# Mutating a minibinder against DNA helicase II

The target was DNA helicase II from Polyangiaceae.

Target sequence: MLRYANGWDPLRDPAPPKPAETAAEQKERAWKEALAGRMDEKAAPYRTTARFAPGDLVDHTKFGRGLVRRVDGAKIEVIFKDGARLLAHAMPG

Starting binder sequence: SAAAGANVNFNAPFDVPAVADSMIEEAKSPRQLVRRARRFLSRRSLRRFVRLLRRLSPGLFREFKRAFKEGGGLSSDAAFERALAQ

Every structure and binding effect described here was predicted by computer rather than measured.

## p.Phe14Trp/p.Glu70Gln

The p.Phe14Trp/p.Glu70Gln mutant was expected to be a stronger binder than the starting design and became the parent sequence. In the binder's N-terminal loop, Trp14 kept phenylalanine's packing against target Ala74, Lys75 and Ala88 but lost Leu87. Binder position 70, in helix 4, made no lasting target contact either way. The contacts did not reveal which mutation helped.

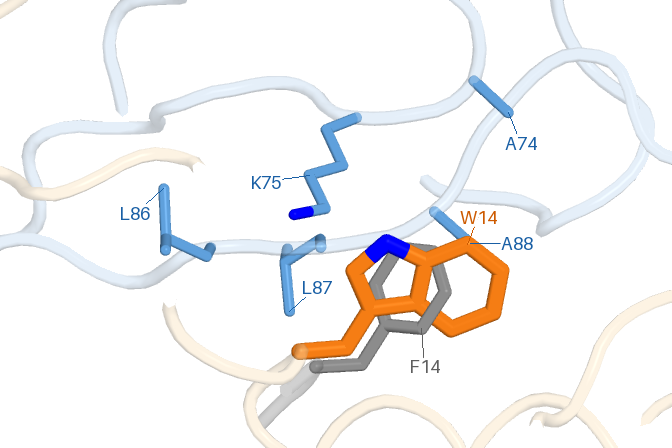
Binder p.Phe14Trp with target Ala74, Lys75, Leu87 and Ala88; old side chain gray, new orange, target blue. Dashes in these pictures mark polar contacts in a single prediction; the description keeps to bonds found in a majority of the models.

## p.Phe10Tyr/p.Glu26Tyr

Together, p.Phe10Tyr/p.Glu26Tyr were predicted to destabilize the complex severely and were dropped. Binder Phe10 had nestled among target Arg70, Asp72, Lys75 and Leu86, while Glu26, in binder helix 1, hydrogen-bonded to target Thr48. The mutant could not be placed reliably, so a crowded hydroxyl at 10 or lost bonds at 26 remained guesses.

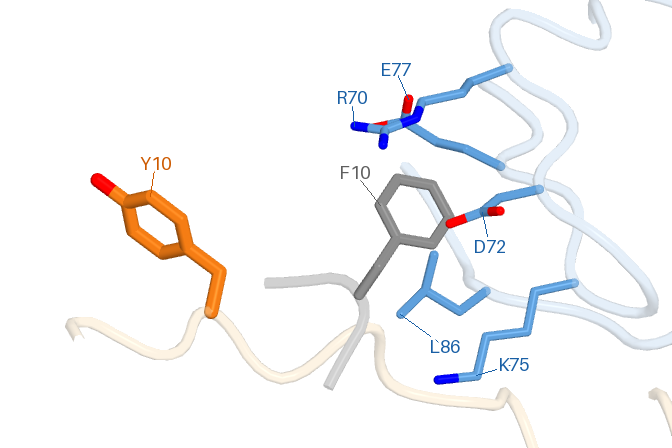
Binder p.Phe10Tyr, overlaid on the parent's pose, with target Arg70, Asp72, Lys75 and Leu86.

## p.Ala2Leu/p.Ala3Pro

Predicted binding was essentially unchanged by p.Ala2Leu/p.Ala3Pro, so the parent sequence stayed. Neither position at the binder's N-terminal tip held the target steadily, before or after.

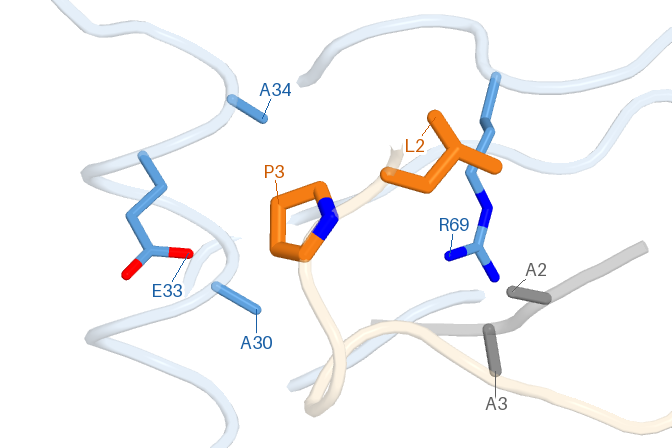
Binder p.Ala2Leu/p.Ala3Pro, the parent overlaid on the new pose, with target Ala30, Glu33, Ala34 and Arg69.

## p.Val19Ile/p.Arg55Glu

A weaker binder was expected from p.Val19Ile/p.Arg55Glu, which was set aside. In binder helix 1, Val19 had touched target Leu87 and Ala88; isoleucine kept only Leu87. Its extra carbon may have fitted poorly, although the binder's charge reversal at 55 could have mattered even without steady target contact.

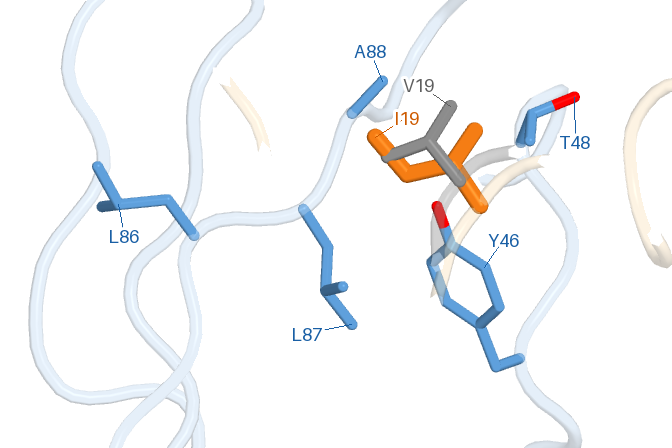
Binder p.Val19Ile with target Tyr46, Thr48, Leu87 and Ala88.

## p.Trp14Val

On its own, p.Trp14Val was predicted to stabilize the complex and was carried forward. Valine kept target Lys75 but gave up Ala74 and Ala88. Meanwhile, the backbones of binder Ala6, Val8 and Ala18 gained hydrogen bonds to target Arg69, Glu77 and His60, respectively. The smaller, β-branched residue plausibly let the loop settle along the target's strands.

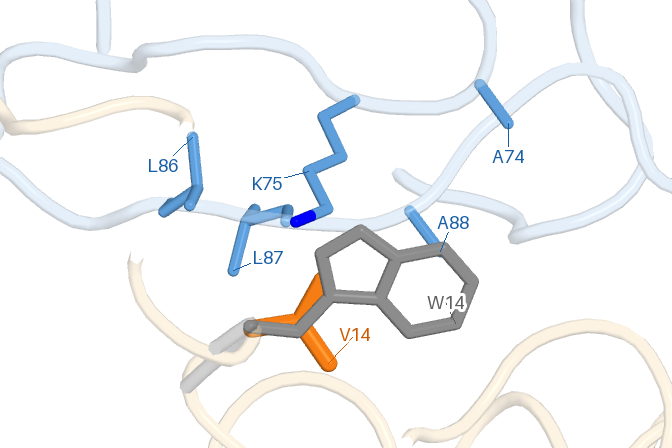
Binder p.Trp14Val with target Ala74, Lys75, Leu87 and Ala88.

## p.Gly72Glu/p.Glu81Arg

The p.Gly72Glu/p.Glu81Arg mutant was expected to bind about as well as the parent sequence and was not kept. These positions in binder helices 4 and 5 formed no lasting target contacts in either version.

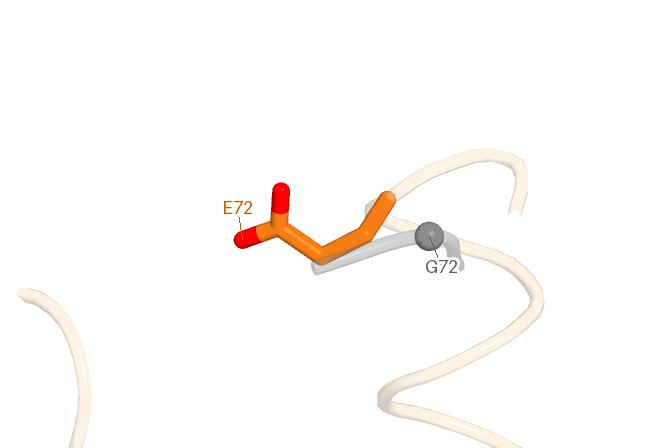
Binder p.Gly72Glu, with no target residue near enough to draw.

## p.Gly5Asp/p.Ser22Trp

With p.Gly5Asp/p.Ser22Trp, the design was expected to be a much weaker binder, and it was discarded. Binder Ser22 had rested against target Tyr46 and hydrogen-bonded to the Thr48 backbone. Tryptophan reached more target residues, including Arg47, His60 and Thr61, but that bond vanished, as did binder Glu26's bonds to target Thr49. Bulk probably disturbed this polar network, though binder Asp5, which lost glycine's faint contact with target Arg69, may have contributed.

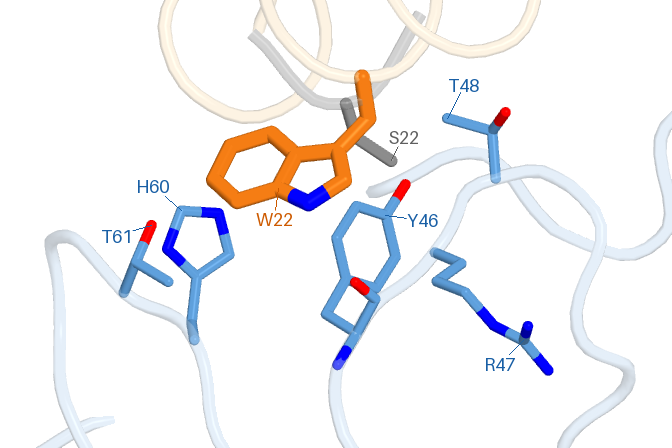
Binder p.Ser22Trp with target Tyr46, Arg47, Thr48, His60 and Thr61.

## p.Ala37Gly/p.Leu56Lys

The pair p.Ala37Gly/p.Leu56Lys was predicted to stabilize the complex and entered the parent sequence. Neither position, in binder helices 2 and 3, engaged the target steadily before or after, so the contacts left the gain unexplained.

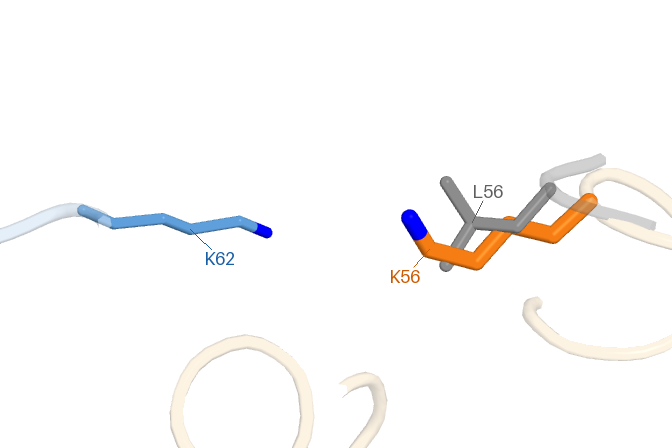
Binder p.Leu56Lys with target Lys62.

## p.Asn7Asp/p.Val19Thr

A large destabilization was predicted for p.Asn7Asp/p.Val19Thr, and the parent sequence stood. Binder Asn7 had only grazed target Glu77, whereas Val19 leaned on target Leu87. No dependable pose emerged for the mutant. Threonine resembles valine in shape, but its hydroxyl may have suited that hydrophobic contact poorly.

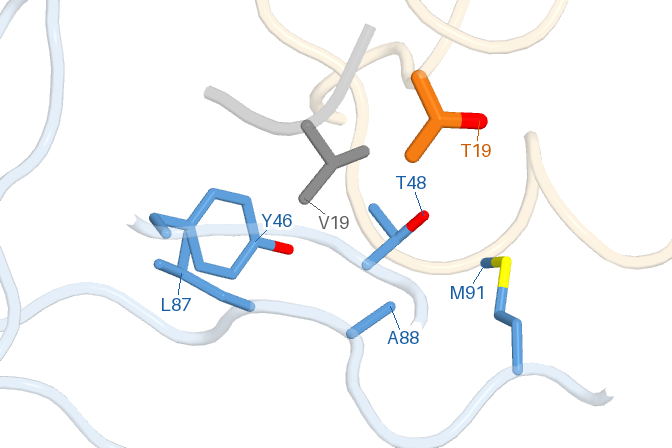
Binder p.Val19Thr, overlaid on the parent's pose, with target Leu87, Ala88 and Met91.

## p.Ser22Met

The single mutant p.Ser22Met was expected to be a weaker binder and was rejected. Methionine lay against target Tyr46, Arg47 and Thr48 but lacked serine's hydrogen bond, and binder Glu26 lost its hold on target Thr49. As with tryptophan, added packing apparently could not repay the lost polar bonds.

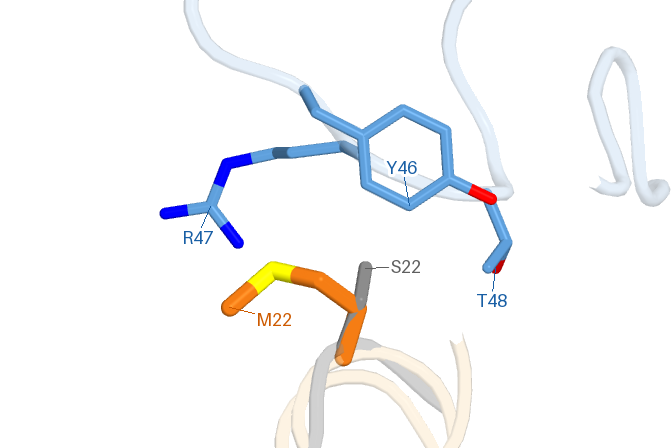
Binder p.Ser22Met with target Tyr46, Arg47 and Thr48.

## p.Asp15Tyr/p.Arg36His

Combining p.Asp15Tyr/p.Arg36His was predicted to destabilize the complex greatly, so neither was retained. Binder Asp15 had formed a salt bridge with target Arg85, and binder Arg36 had lain along target Met91 while bonding to the Pro92 backbone. Tyrosine lacks the charge and histidine the reach, but without a trustworthy pose the cause stayed uncertain.

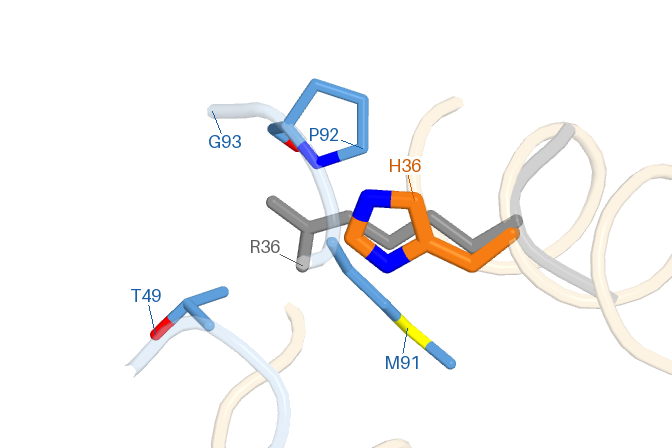
Binder p.Arg36His, overlaid on the parent's pose, with target Thr49, Met91, Pro92 and Gly93.

## p.Val8Leu/p.Val14Ser

The p.Val8Leu/p.Val14Ser mutant was expected to be a weaker binder and went no further. It docked differently: binder residue 8 left target Glu77, Ala84 and Leu86 for Gly73 and Ala74, while binder residue 14 lost target Leu87 and merely brushed Lys75. Either valine, or both, may have kept the loop in register.

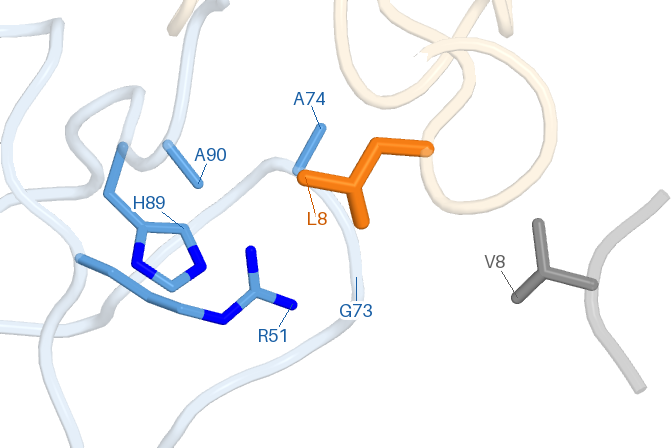
Binder p.Val8Leu, the parent overlaid on the new pose, with target Gly73 and Ala74.

## p.Asn7Asp

Alone, p.Asn7Asp was predicted to leave stability about the same and was not adopted. Aspartate gained a salt bridge to target Arg69 but sat near the like-charged Glu77, effects that may have cancelled. This pointed to p.Val19Thr as the likelier cause of the earlier pair's loss.

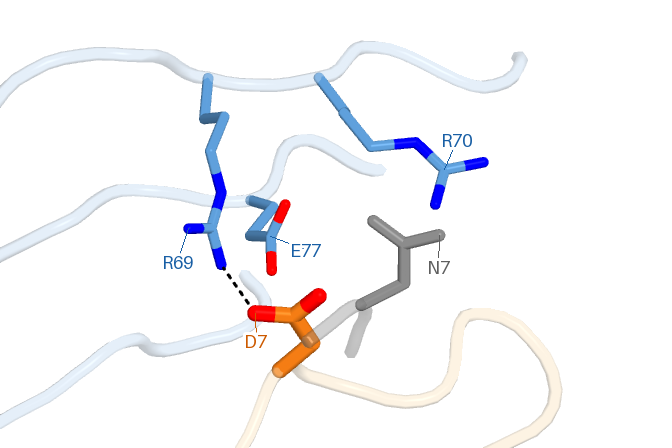
Binder p.Asn7Asp with target Arg69, Arg70 and Glu77.

## p.Val14Trp

Restoring tryptophan through p.Val14Trp was expected to give a far weaker binder, so valine stayed. The ring met target Ala88 and Met91 instead of Lys75 and Leu87. Binder Phe10 lost target Ile76, and binder Ala18 and Ser22 lost hydrogen bonds to target His60 and Thr48, suggesting that bulk here dislodged neighboring anchors.

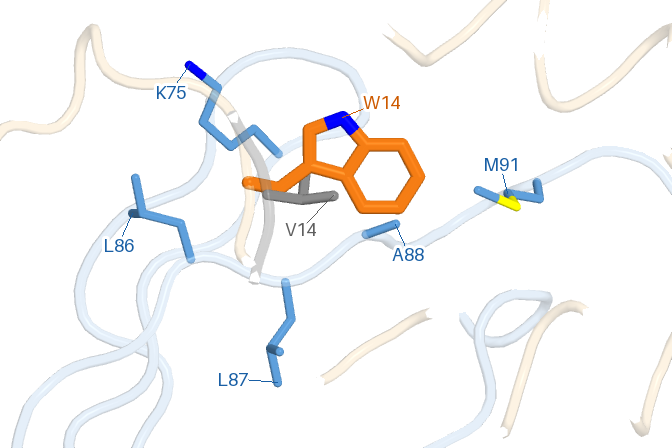
Binder p.Val14Trp with target Lys75, Leu87, Ala88 and Met91.

## p.Asp15Thr

The mutation p.Asp15Thr was predicted to destabilize the complex sharply and was dropped. Threonine preserved the main-chain bond to target Leu86 and still touched Arg85, but could not form the salt bridge. Binder Glu26 also lost some contacts with target Thr48. The negative charge at 15 therefore seemed important.

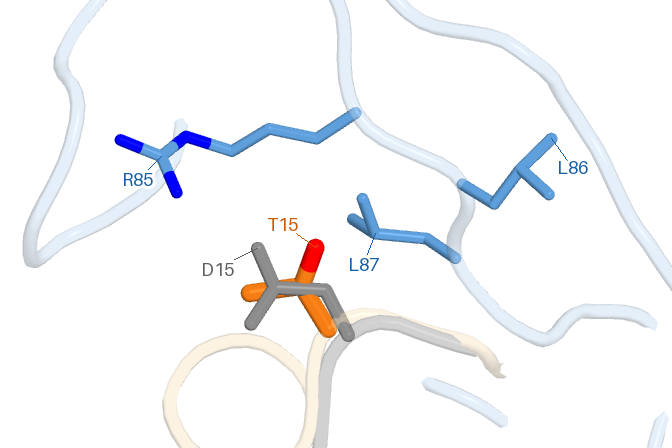
Binder p.Asp15Thr with target Arg85, Leu86 and Leu87.

## p.Ala4Lys

No clear change in binding was predicted for p.Ala4Lys, and the parent sequence remained. Neither side chain at this loop position made persistent target contact, though binder Ser22 lost its bond to the target's Thr48 backbone.

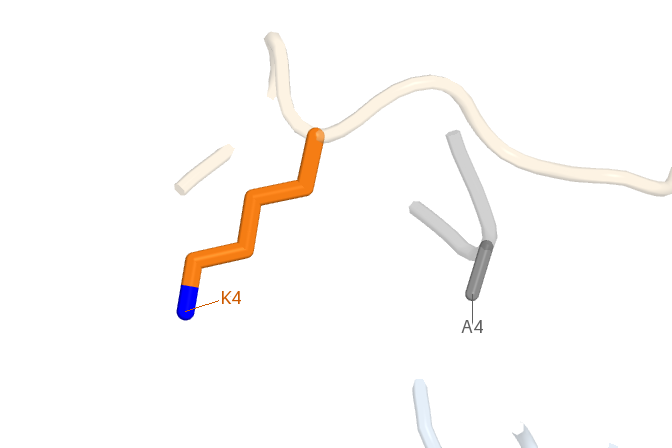
Binder p.Ala4Lys, the parent overlaid on the new pose, with no target residue near enough to draw.

## p.Met23Trp

The p.Met23Trp mutant was expected to be a weaker binder and was not kept. In binder helix 1, Met23 had touched target Met91; tryptophan added Thr48 and Ala88. The contacts did not explain the loss, though a rigid ring may have fitted less comfortably than flexible methionine.

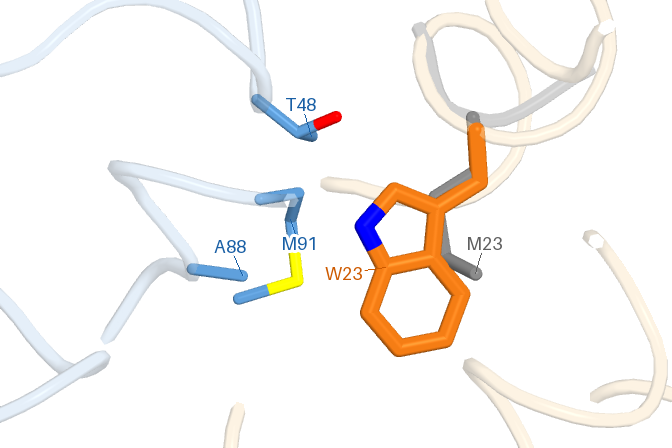
Binder p.Met23Trp with target Thr48, Ala88 and Met91.

## The resulting design

The best design carried p.Phe14Val/p.Ala37Gly/p.Leu56Lys/p.Glu70Gln. It was expected to be a much stronger binder than the starting design, and its interface was modelled with confidence.

Final binder sequence: SAAAGANVNFNAPVDVPAVADSMIEEAKSPRQLVRRGRRFLSRRSLRRFVRLLRRKSPGLFREFKRAFKQGGGLSSDAAFERALAQ

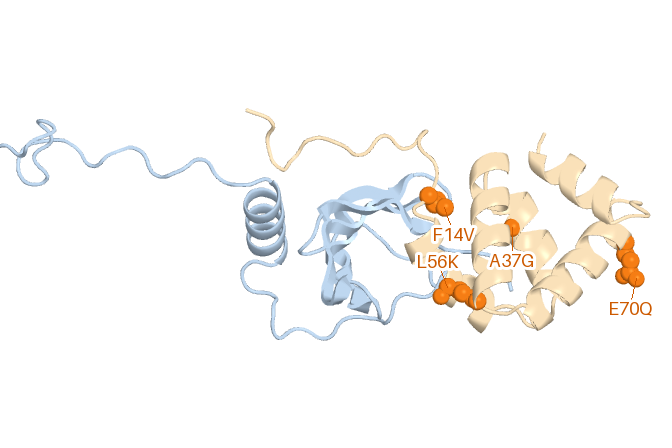
The final complex, target pale blue and binder pale orange, with side chains that differ from the start as orange spheres.

## What this target wants from a binder

The predictions favored a binder loop lying along the target's strands. Its Phe10 sat among target Arg70, Lys75, Ile76 and Leu86, flanked by compact hydrophobic valines at 8 and 14, and its negatively charged Asp15 paired with target Arg85. Single mutants supported the choices at 14 and 15; the evidence for 8 and 10 came from pairs.

In binder helix 1, they favored nonpolar Val19 against target Leu87, flexible Met23 against target Met91, and a small, polar Ser22 that left Glu26 bonded to target Thr48 and Thr49. In helix 2, binder Arg36 and Phe40 covered target Met91 and Pro92, though neither was tested alone.

The predictions argued against bulky residues at binder positions 14, 22 and 23, removing the charge at 15 and, probably, adding polarity at 19. Touching more target residues was no advantage in itself: the favored side chains fitted while preserving the surrounding hydrogen bonds.